Researcher: The target is a single-stranded DNA-binding protein from an unclassified Demequina, possibly just one domain of it.

Target sequence: MGRIGPGEETESHMAYIATGRVATEPELASADDGVEICTFRLAATRLDRCGNPQTEWFMVRLHGDDAAVARDTIAKGADVVATGTLRPVPGESRMLIDGASVALSG

Starting antibody Fv: VH: EVQLVESGAEVKKPGSSVKVSCKASGGTDGYPLLTWVRQAPGQGLEWVGGFNLDRGTANYAQKFQGRVTITADESTSTAYMELTSLTSEDTAVYYCARTSFLDGLNPNPWGQGTLVTVSS VL: DIQLTQSPSSLSASVGDRVTITCQASQDIETYFNWYQQKPGKAPNLLIYDASIRVTGVPSRFRGSGSGTDFTFTISSLQPEDIATYYCQQYSSILLTFGQGTRLEIK

The two are predicted to dock like this:
Amino acid sequence: MGRIGPGEETESHMAYIATGRVATEPELASADDGVEICTFRLAATRLDRCGNPQTEWFMVRLHGDDAAVARDTIAKGADVVATGTLRPVPGESRMLIDGASVALSG
Amino acid sequence: EVQLVESGAEVKKPGSSVKVSCKASGGTDGYPLLTWVRQAPGQGLEWVGGFNLDRGTANYAQKFQGRVTITADESTSTAYMELTSLTSEDTAVYYCARTSFLDGLNPNPWGQGTLVTVSS
Amino acid sequence: DIQLTQSPSSLSASVGDRVTITCQASQDIETYFNWYQQKPGKAPNLLIYDASIRVTGVPSRFRGSGSGTDFTFTISSLQPEDIATYYCQQYSSILLTFGQGTRLEIK
């Protein structure tokens, strides 16, 4: 149900946190404004109510200098914590963690 | 590098069915969406349907609902699109692709296209 | 379904010209939006995703902009190899759609 009353909902700034394994090699690209972007897939595995492993898939996207650093320091297979804004990607039925900060876990 | 190779051209009679295959080579784990797009001669691109490899679900354009089935066999890295009750309006090149819309992978892996001709 | 309407359907331009192609969506699709180039006899090739991000290796003369319902594709200085048909495409829905295409020719 939507909001009731006069208030306008502001953009959510709550950080989403996902822990998982880097499933693709981080790839660097440039947006039209020249800002670097780094993306990779994250496999976050958790147990369901029956104890069976379930994988949640995220795209993780870093911007600017953080993108270049991530490309140089994060490899496929690494365990990481990704923190950013969670956005849906309807055409792929999956989620994007955007504006991410990424740290190796361990 | 991912490459997609489709099955060969087919000539079909109206009322029959066609099943086009799309075999992937190379690593595909960065491309979770399997997409089928067709293009009639001299016409634009038309999305037929897709299969989300991460979720195991298929979605089809409304125009093709009830006539199309898209499946994937990960053990052979092969996807299939079957279109039934063919008419001459189904004459087109059918492309498969494996896509991810939020990364800049280049080249994007598309098949070479399969010409399906429906004539009596 | 989300309809995408491209303008113009075809155009001719000279080498060095600025080329502009527009695409309008029937509803707000944020930036869930791509531009493709297709040369005769070939599969489509993704040029721009998320409305404005160039795929790695795409020349900087290709630019995408816009959000919501109005999107623009620009070639800043047309080159002979840019002869192609250009398509917009949305992924704001699990039911994907393409624009009708814009055929670009060199005068």

Modeller: The effects discussed here come from structures predicted by a model, and real binding may differ.

Researcher: Numbering each chain sequentially, with H: for heavy, L: for light and no prefix for the target, what do H:D54F and L:S93K do together?

Modeller: They are predicted to impair binding severely. In CDR-H2, H:D54 forms a salt bridge with R41 and rests against W57, while L:S93 in CDR-L3 only grazes P90 and G91. Phenylalanine cannot pair with arginine, which may matter, but the variant has no reliable placement to inspect.

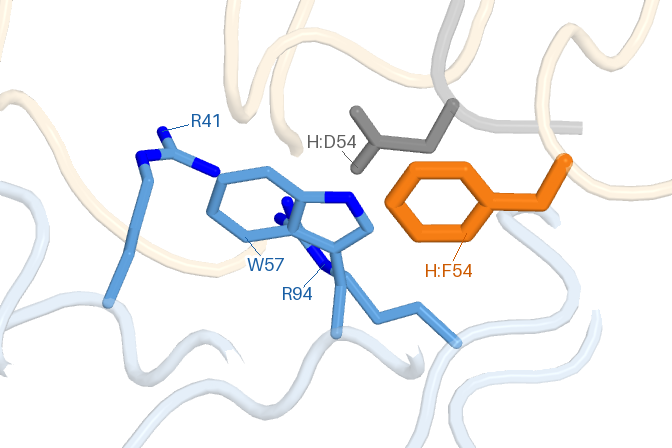
H:D54F near R41, W57 and R94, with the old side chain gray, the new one orange and target residues blue. These views use one predicted model apiece and draw its polar contacts as dashes; a bond that most other predictions lack is treated as absent in the text.

Researcher: What about H:P32T with H:D54E?

Modeller: This variant also underperforms badly in silico. H:P32 in CDR-H1 lies against R94 in the starting design, and threonine removes its rigid ring. Glutamate keeps the charge at H:54 and adds reach. The model cannot settle on a complex, and the original contacts do not explain so large a drop.

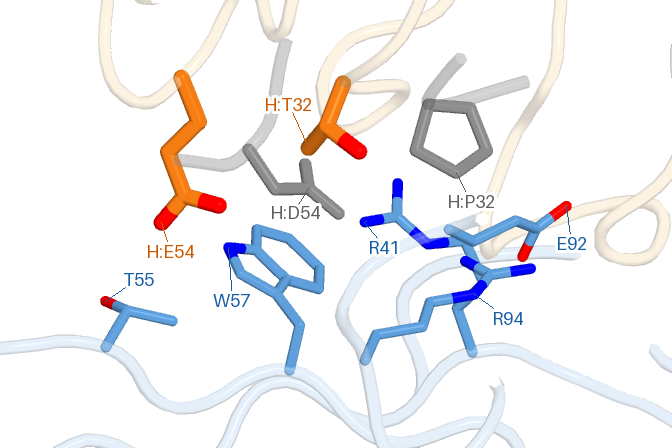
H:D54E and H:P32T, overlaid on the parent's pose, near R41, W57, E92 and R94.

Researcher: And H:G30D with L:S52Y?

Modeller: Predicted binding is reduced. H:G30 in CDR-H1 brushes T24 and R41, and L:S52 in CDR-L2 makes a backbone-to-backbone hydrogen bond with D32. Tyrosine could in principle keep that bond, while replacing glycine may restrict the heavy-chain loop. The variant's pose is too uncertain to check either idea.

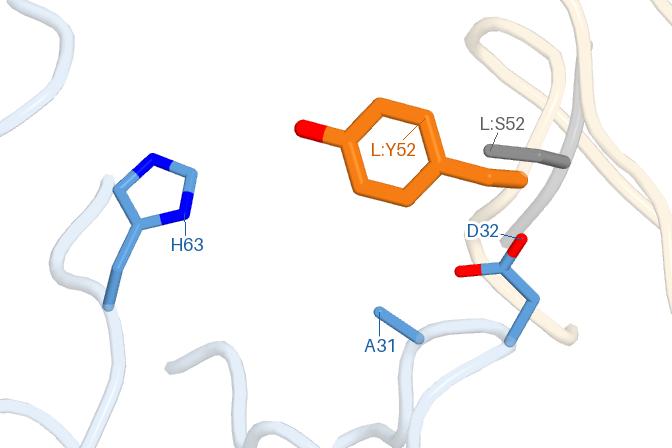
L:S52Y beside A31, D32 and H63.

Researcher: How do H:D29E, H:N52T and H:D54N fare?

Modeller: The variant is predicted to bind far more weakly. H:D29 pairs with K76 and hydrogen-bonds to R41 through its backbone, while H:N52 bonds to the backbone of E92. Both side chains change shape, and H:54 loses the charge that pairs with R41. Disturbing these polar contacts together may be too much, though no dependable structure emerges.

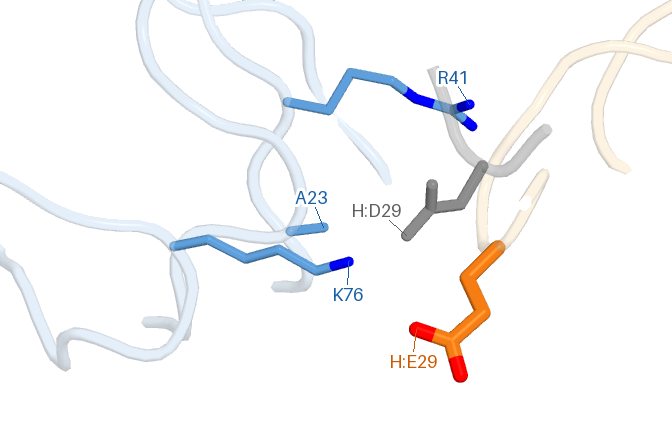
H:D29E with A23, R41 and K76.

Researcher: What happens with H:L105Y and L:L96M?

Modeller: Predicted binding falls sharply. H:L105 in CDR-H3 leans on E27, and L:L96 in CDR-L3 has only a glancing contact with G91. A larger ring might crowd E27, or methionine might unsettle the neighbouring loops. With the binder's position unresolved, these remain guesses.

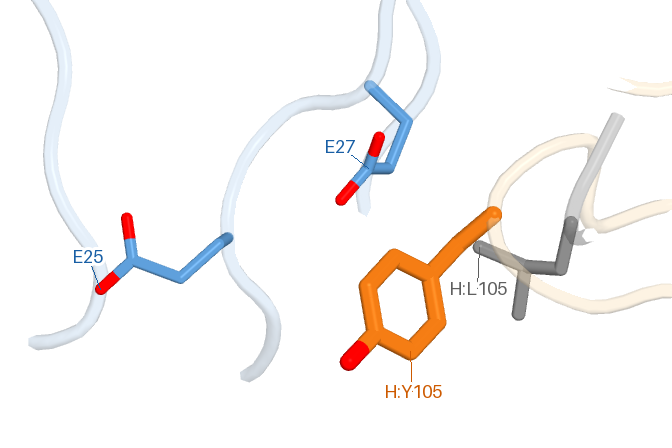
H:L105Y near E25 and E27.

Researcher: Take H:D103P, L:E30S and L:Y91H.

Modeller: Together they are predicted to impair binding greatly. H:D103 sits against T39 and M59, L:E30 skims R87, and L:Y91 contacts V89 and shares a backbone hydrogen bond with G91. The variant cannot be placed with confidence. Proline could distort CDR-H3, and removing acidic groups may suit this arginine-rich face poorly.

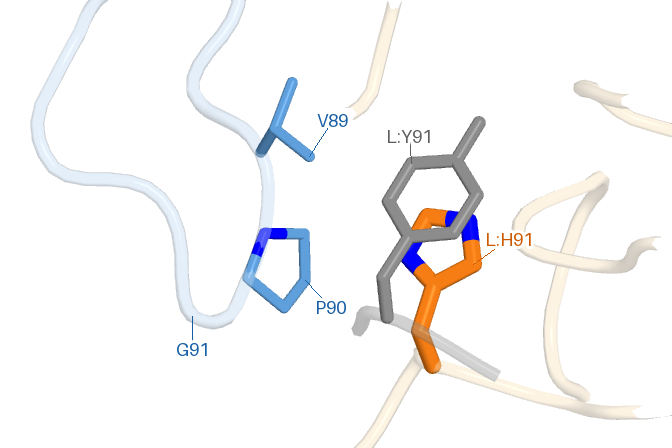
L:Y91H alongside V89, P90 and G91.

Researcher: What does L:S52Y do when paired with L:V55P?

Modeller: That variant outperforms the starting design in silico and becomes the parent sequence. L:Y52 keeps the backbone bond with D32 and adds packing against A31. L:V55 had no persistent contact and proline just reaches A29, so any benefit may come from stiffening the CDR-L2 region.

The surroundings shift too. L:T31 gains a hydrogen bond and L:D50 a salt bridge, both with R87, and L:I53 moves from A31 to R61. H:N52 loses its bond to E92, and H:D54 leaves W57. The tyrosine is evidently acceptable here, although neither mutation can take sole credit.

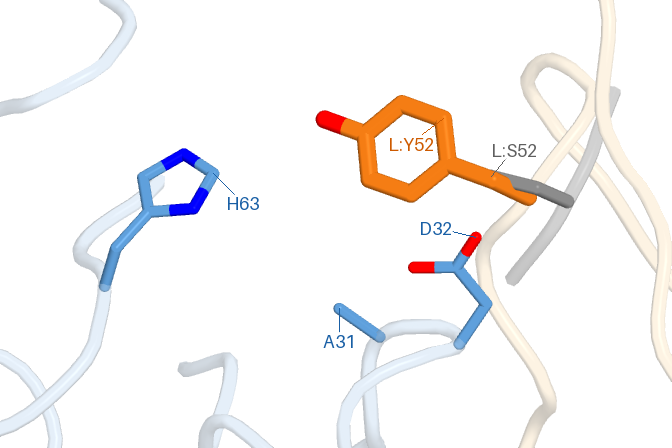
L:S52Y with A31, D32 and H63.

Researcher: From that parent, what about L:D50F and L:S92D?

Modeller: The pair is predicted to bind more weakly. L:D50 bridges R61 and R87, whereas phenylalanine merely lies against R61. The L:T31 bond to R87 and the L:I53 contact with R61 also disappear, although L:Y49 picks up A29. L:92 grazes P90 either way, so losing the carboxylate between the arginines is the likelier cause.

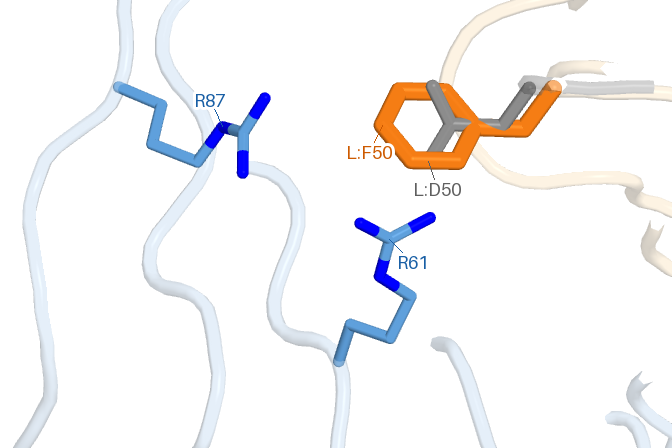
L:D50F by R61 and R87.

Researcher: And H:F101V, L:T31Y and L:P55I?

Modeller: Predicted binding is much reduced, and no clear binding mode remains. Tyrosine replaces the small threonine that hydrogen-bonds to R87, and isoleucine removes the proline near A29. H:F101 has no lasting target contact in this parent, but could support the shape of CDR-H3. Any of these changes might contribute.

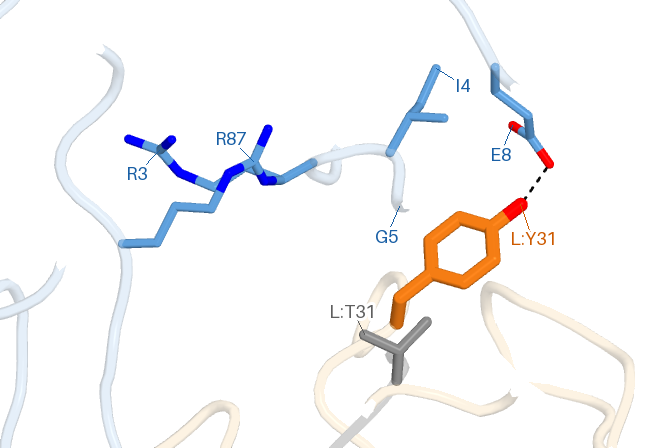
L:T31Y near R3, I4, G5, E8 and R87.

Researcher: How about H:L33F with L:S92G?

Modeller: Predicted binding is essentially unchanged, so the parent sequence stays. H:L33 rests against E92, while phenylalanine only brushes G91. L:92 remains at the fringe of P90. Both positions seem to have some latitude, unless opposing effects cancel.

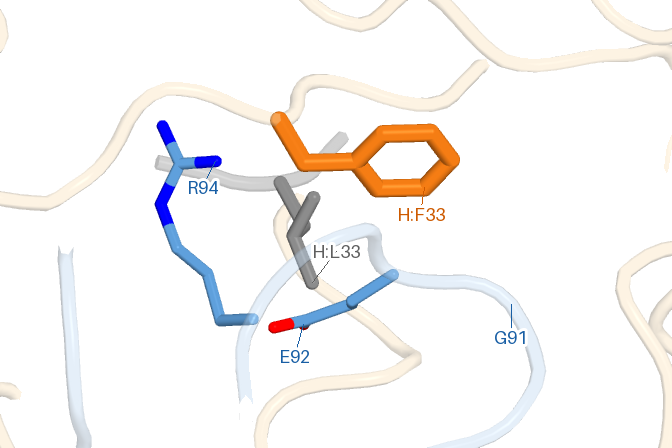
H:L33F beside G91, E92 and R94.

Researcher: What comes of H:F101M, H:G104M and L:Y32V?

Modeller: The variant underperforms the parent by a wide margin in silico. L:Y32 in CDR-L1 lies against R87 and P90 and hydrogen-bonds to the backbone of P88. Valine offers neither the ring nor the hydroxyl. The heavy-chain positions have no stable target contacts, but replacing glycine could strain CDR-H3. The modelled arrangement is too doubtful to separate these effects.

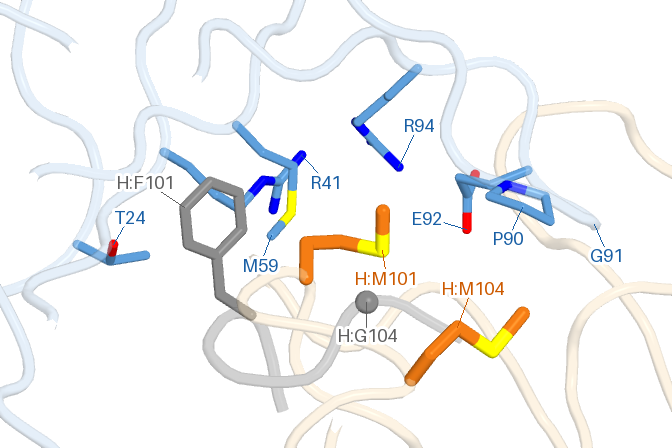
H:F101M and H:G104M, with R41, M59, P90, G91, E92 and R94.

Researcher: Suppose those positions take H:F101L, H:G104T and L:Y32L.

Modeller: Again the variant is predicted to bind much more weakly, without a settled pose. Leucine at L:32 is larger than valine but still lacks a flat ring for P90 and a donor for P88. Because H:F101 and H:G104 also change again, the tyrosine's role stays an inference.

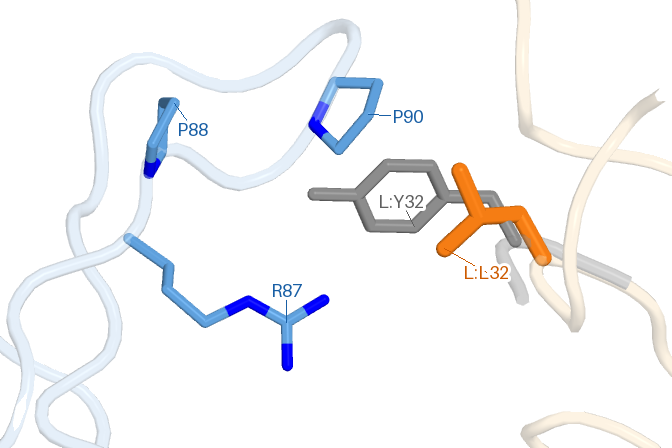
L:Y32L next to R87, P88 and P90.

Researcher: What about H:N52S, L:Y52L and L:I53L?

Modeller: These are predicted to impair binding. L:L52 still touches A31 but loses the backbone bond with D32, and L:L53 contacts A31 and I37 instead of R61. L:T31 and L:D50 both let go of R87. H:S52 gives up a faint contact with E92, while H:R55 gains a bond to that residue's backbone. The light-chain losses suggest that CDR-L2 side chains help position the polar contacts around them.

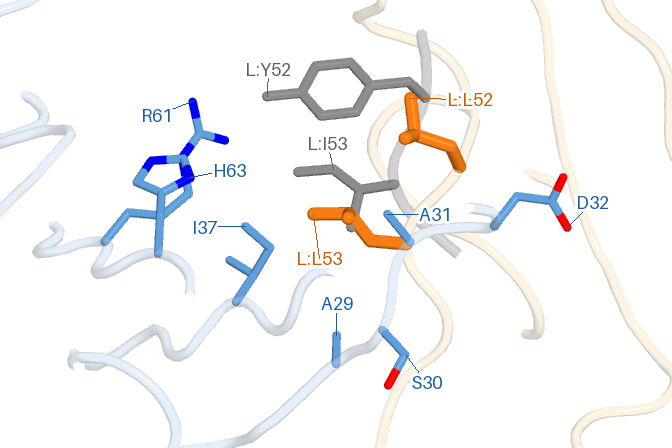
L:I53L and L:Y52L among A31, D32, I37 and R61.

Researcher: And H:D54M with L:Y32Q?

Modeller: Predicted binding drops steeply, leaving no trustworthy complex. In this parent H:D54 pairs with R94, which neutral methionine cannot do. Glutamine at L:32 can donate a hydrogen bond but has no ring to lay against R87 and P90. Either loss could account for the result.

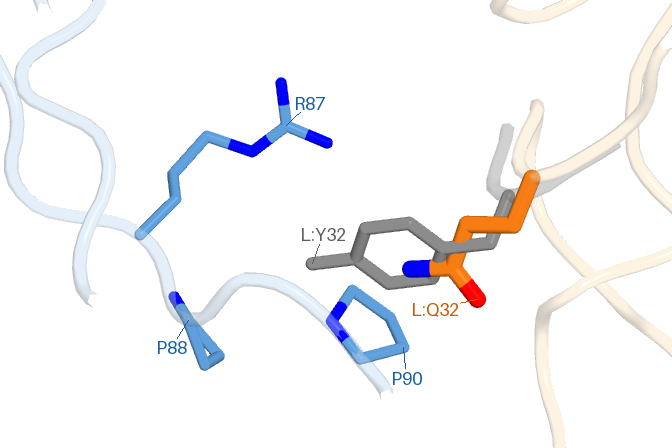
L:Y32Q facing R87, P88 and P90.

Researcher: What do H:D54E and L:Y91F give?

Modeller: Predicted binding is improved, and this becomes the parent sequence. H:E54 keeps the salt bridge with R94 and adds a hydrogen bond to S93, plausibly through its longer reach. H:S100 also gains a bond to R94. L:91 only skims P90, with or without its hydroxyl. The contacts point to the glutamate, though its earlier showing alongside H:P32T suggests that context matters.

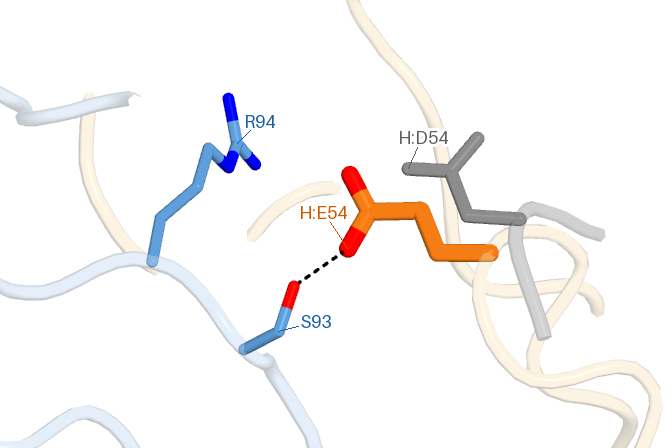
H:D54E with S93 and R94, the old binder overlaid on the new pose.

Researcher: How does that parent respond to H:P32T, H:L53Y and L:S92A?

Modeller: The variant is predicted to bind more tightly, and all three mutations are kept. H:P32 simply rested against E92, whereas threonine hydrogen-bonds to it. H:53 makes no steady contact as either residue, and L:92 still grazes P90. H:S100 gains a bond to R41. Against that, H:E54 comes close to the like-charged E92, H:L33 leaves E92, and L:Y52 packing and an L:R63 hydrogen bond at D32 are lost.

The threonine's bond is a plausible contributor. Notably, H:P32T and H:D54E now coexist, although together they were predicted to impair binding severely in the starting design.

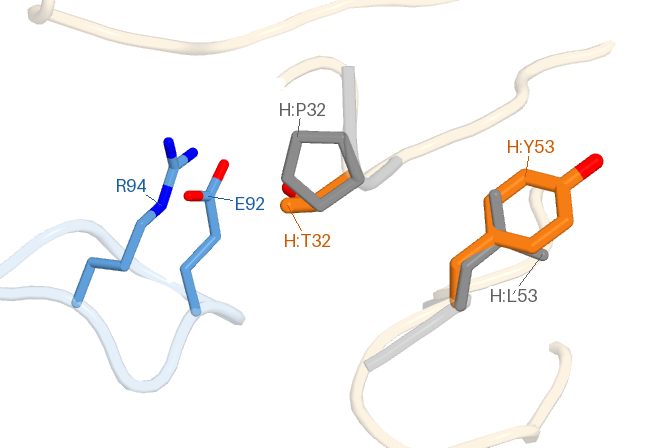
H:P32T and H:L53Y near E92 and R94.

Researcher: Which design is best overall?

Modeller: This last one, which far outperforms the start in silico, with moderate confidence in its interface. It carries H:P32T, H:L53Y, H:D54E, L:S52Y, L:V55P, L:Y91F and L:S92A.

Final sequence: VH: EVQLVESGAEVKKPGSSVKVSCKASGGTDGYTLLTWVRQAPGQGLEWVGGFNYERGTANYAQKFQGRVTITADESTSTAYMELTSLTSEDTAVYYCARTSFLDGLNPNPWGQGTLVTVSS VL: DIQLTQSPSSLSASVGDRVTITCQASQDIETYFNWYQQKPGKAPNLLIYDAYIRPTGVPSRFRGSGSGTDFTFTISSLQPEDIATYYCQQFASILLTFGQGTRLEIK

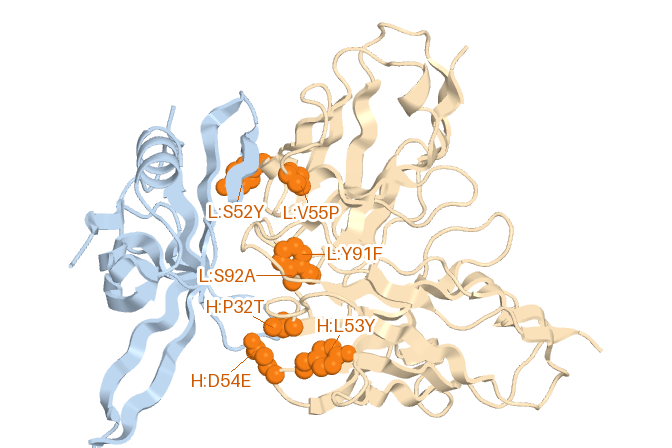
The whole final complex, with the target pale blue, the binder pale orange and side chains that differ from the start as orange spheres.

Researcher: So what does this target want from a binder?

Modeller: The predictions favor acidic side chains facing its arginines: L:D50 for R61 and R87, H:E54 for R94, and H:D103 for R41. Small hydroxyl-bearing residues add hydrogen bonds, L:T31 to R87, H:S100 to R41 and R94, and H:T32 to E92.

The target loop from P88 to R94 suits a tyrosine at L:32, which covers P90 and bonds to the P88 backbone, with hydrophobic H:L102 against V89 and L96. Along L28 to D33, the predictions favor CDR-L2 bonding to the target's backbone, with L:Y52 against A31, L:I53 against I37 and R61 nearby, and framework L:R63 pairing with D33.

They argue against neutralizing L:D50 or H:54, removing the ring at L:32, or replacing H:G30 and the CDR-H3 residues tested, while L:92 appears tolerant of small side chains. Every variant combines mutations, so these preferences are inferred and may depend on the surrounding sequence.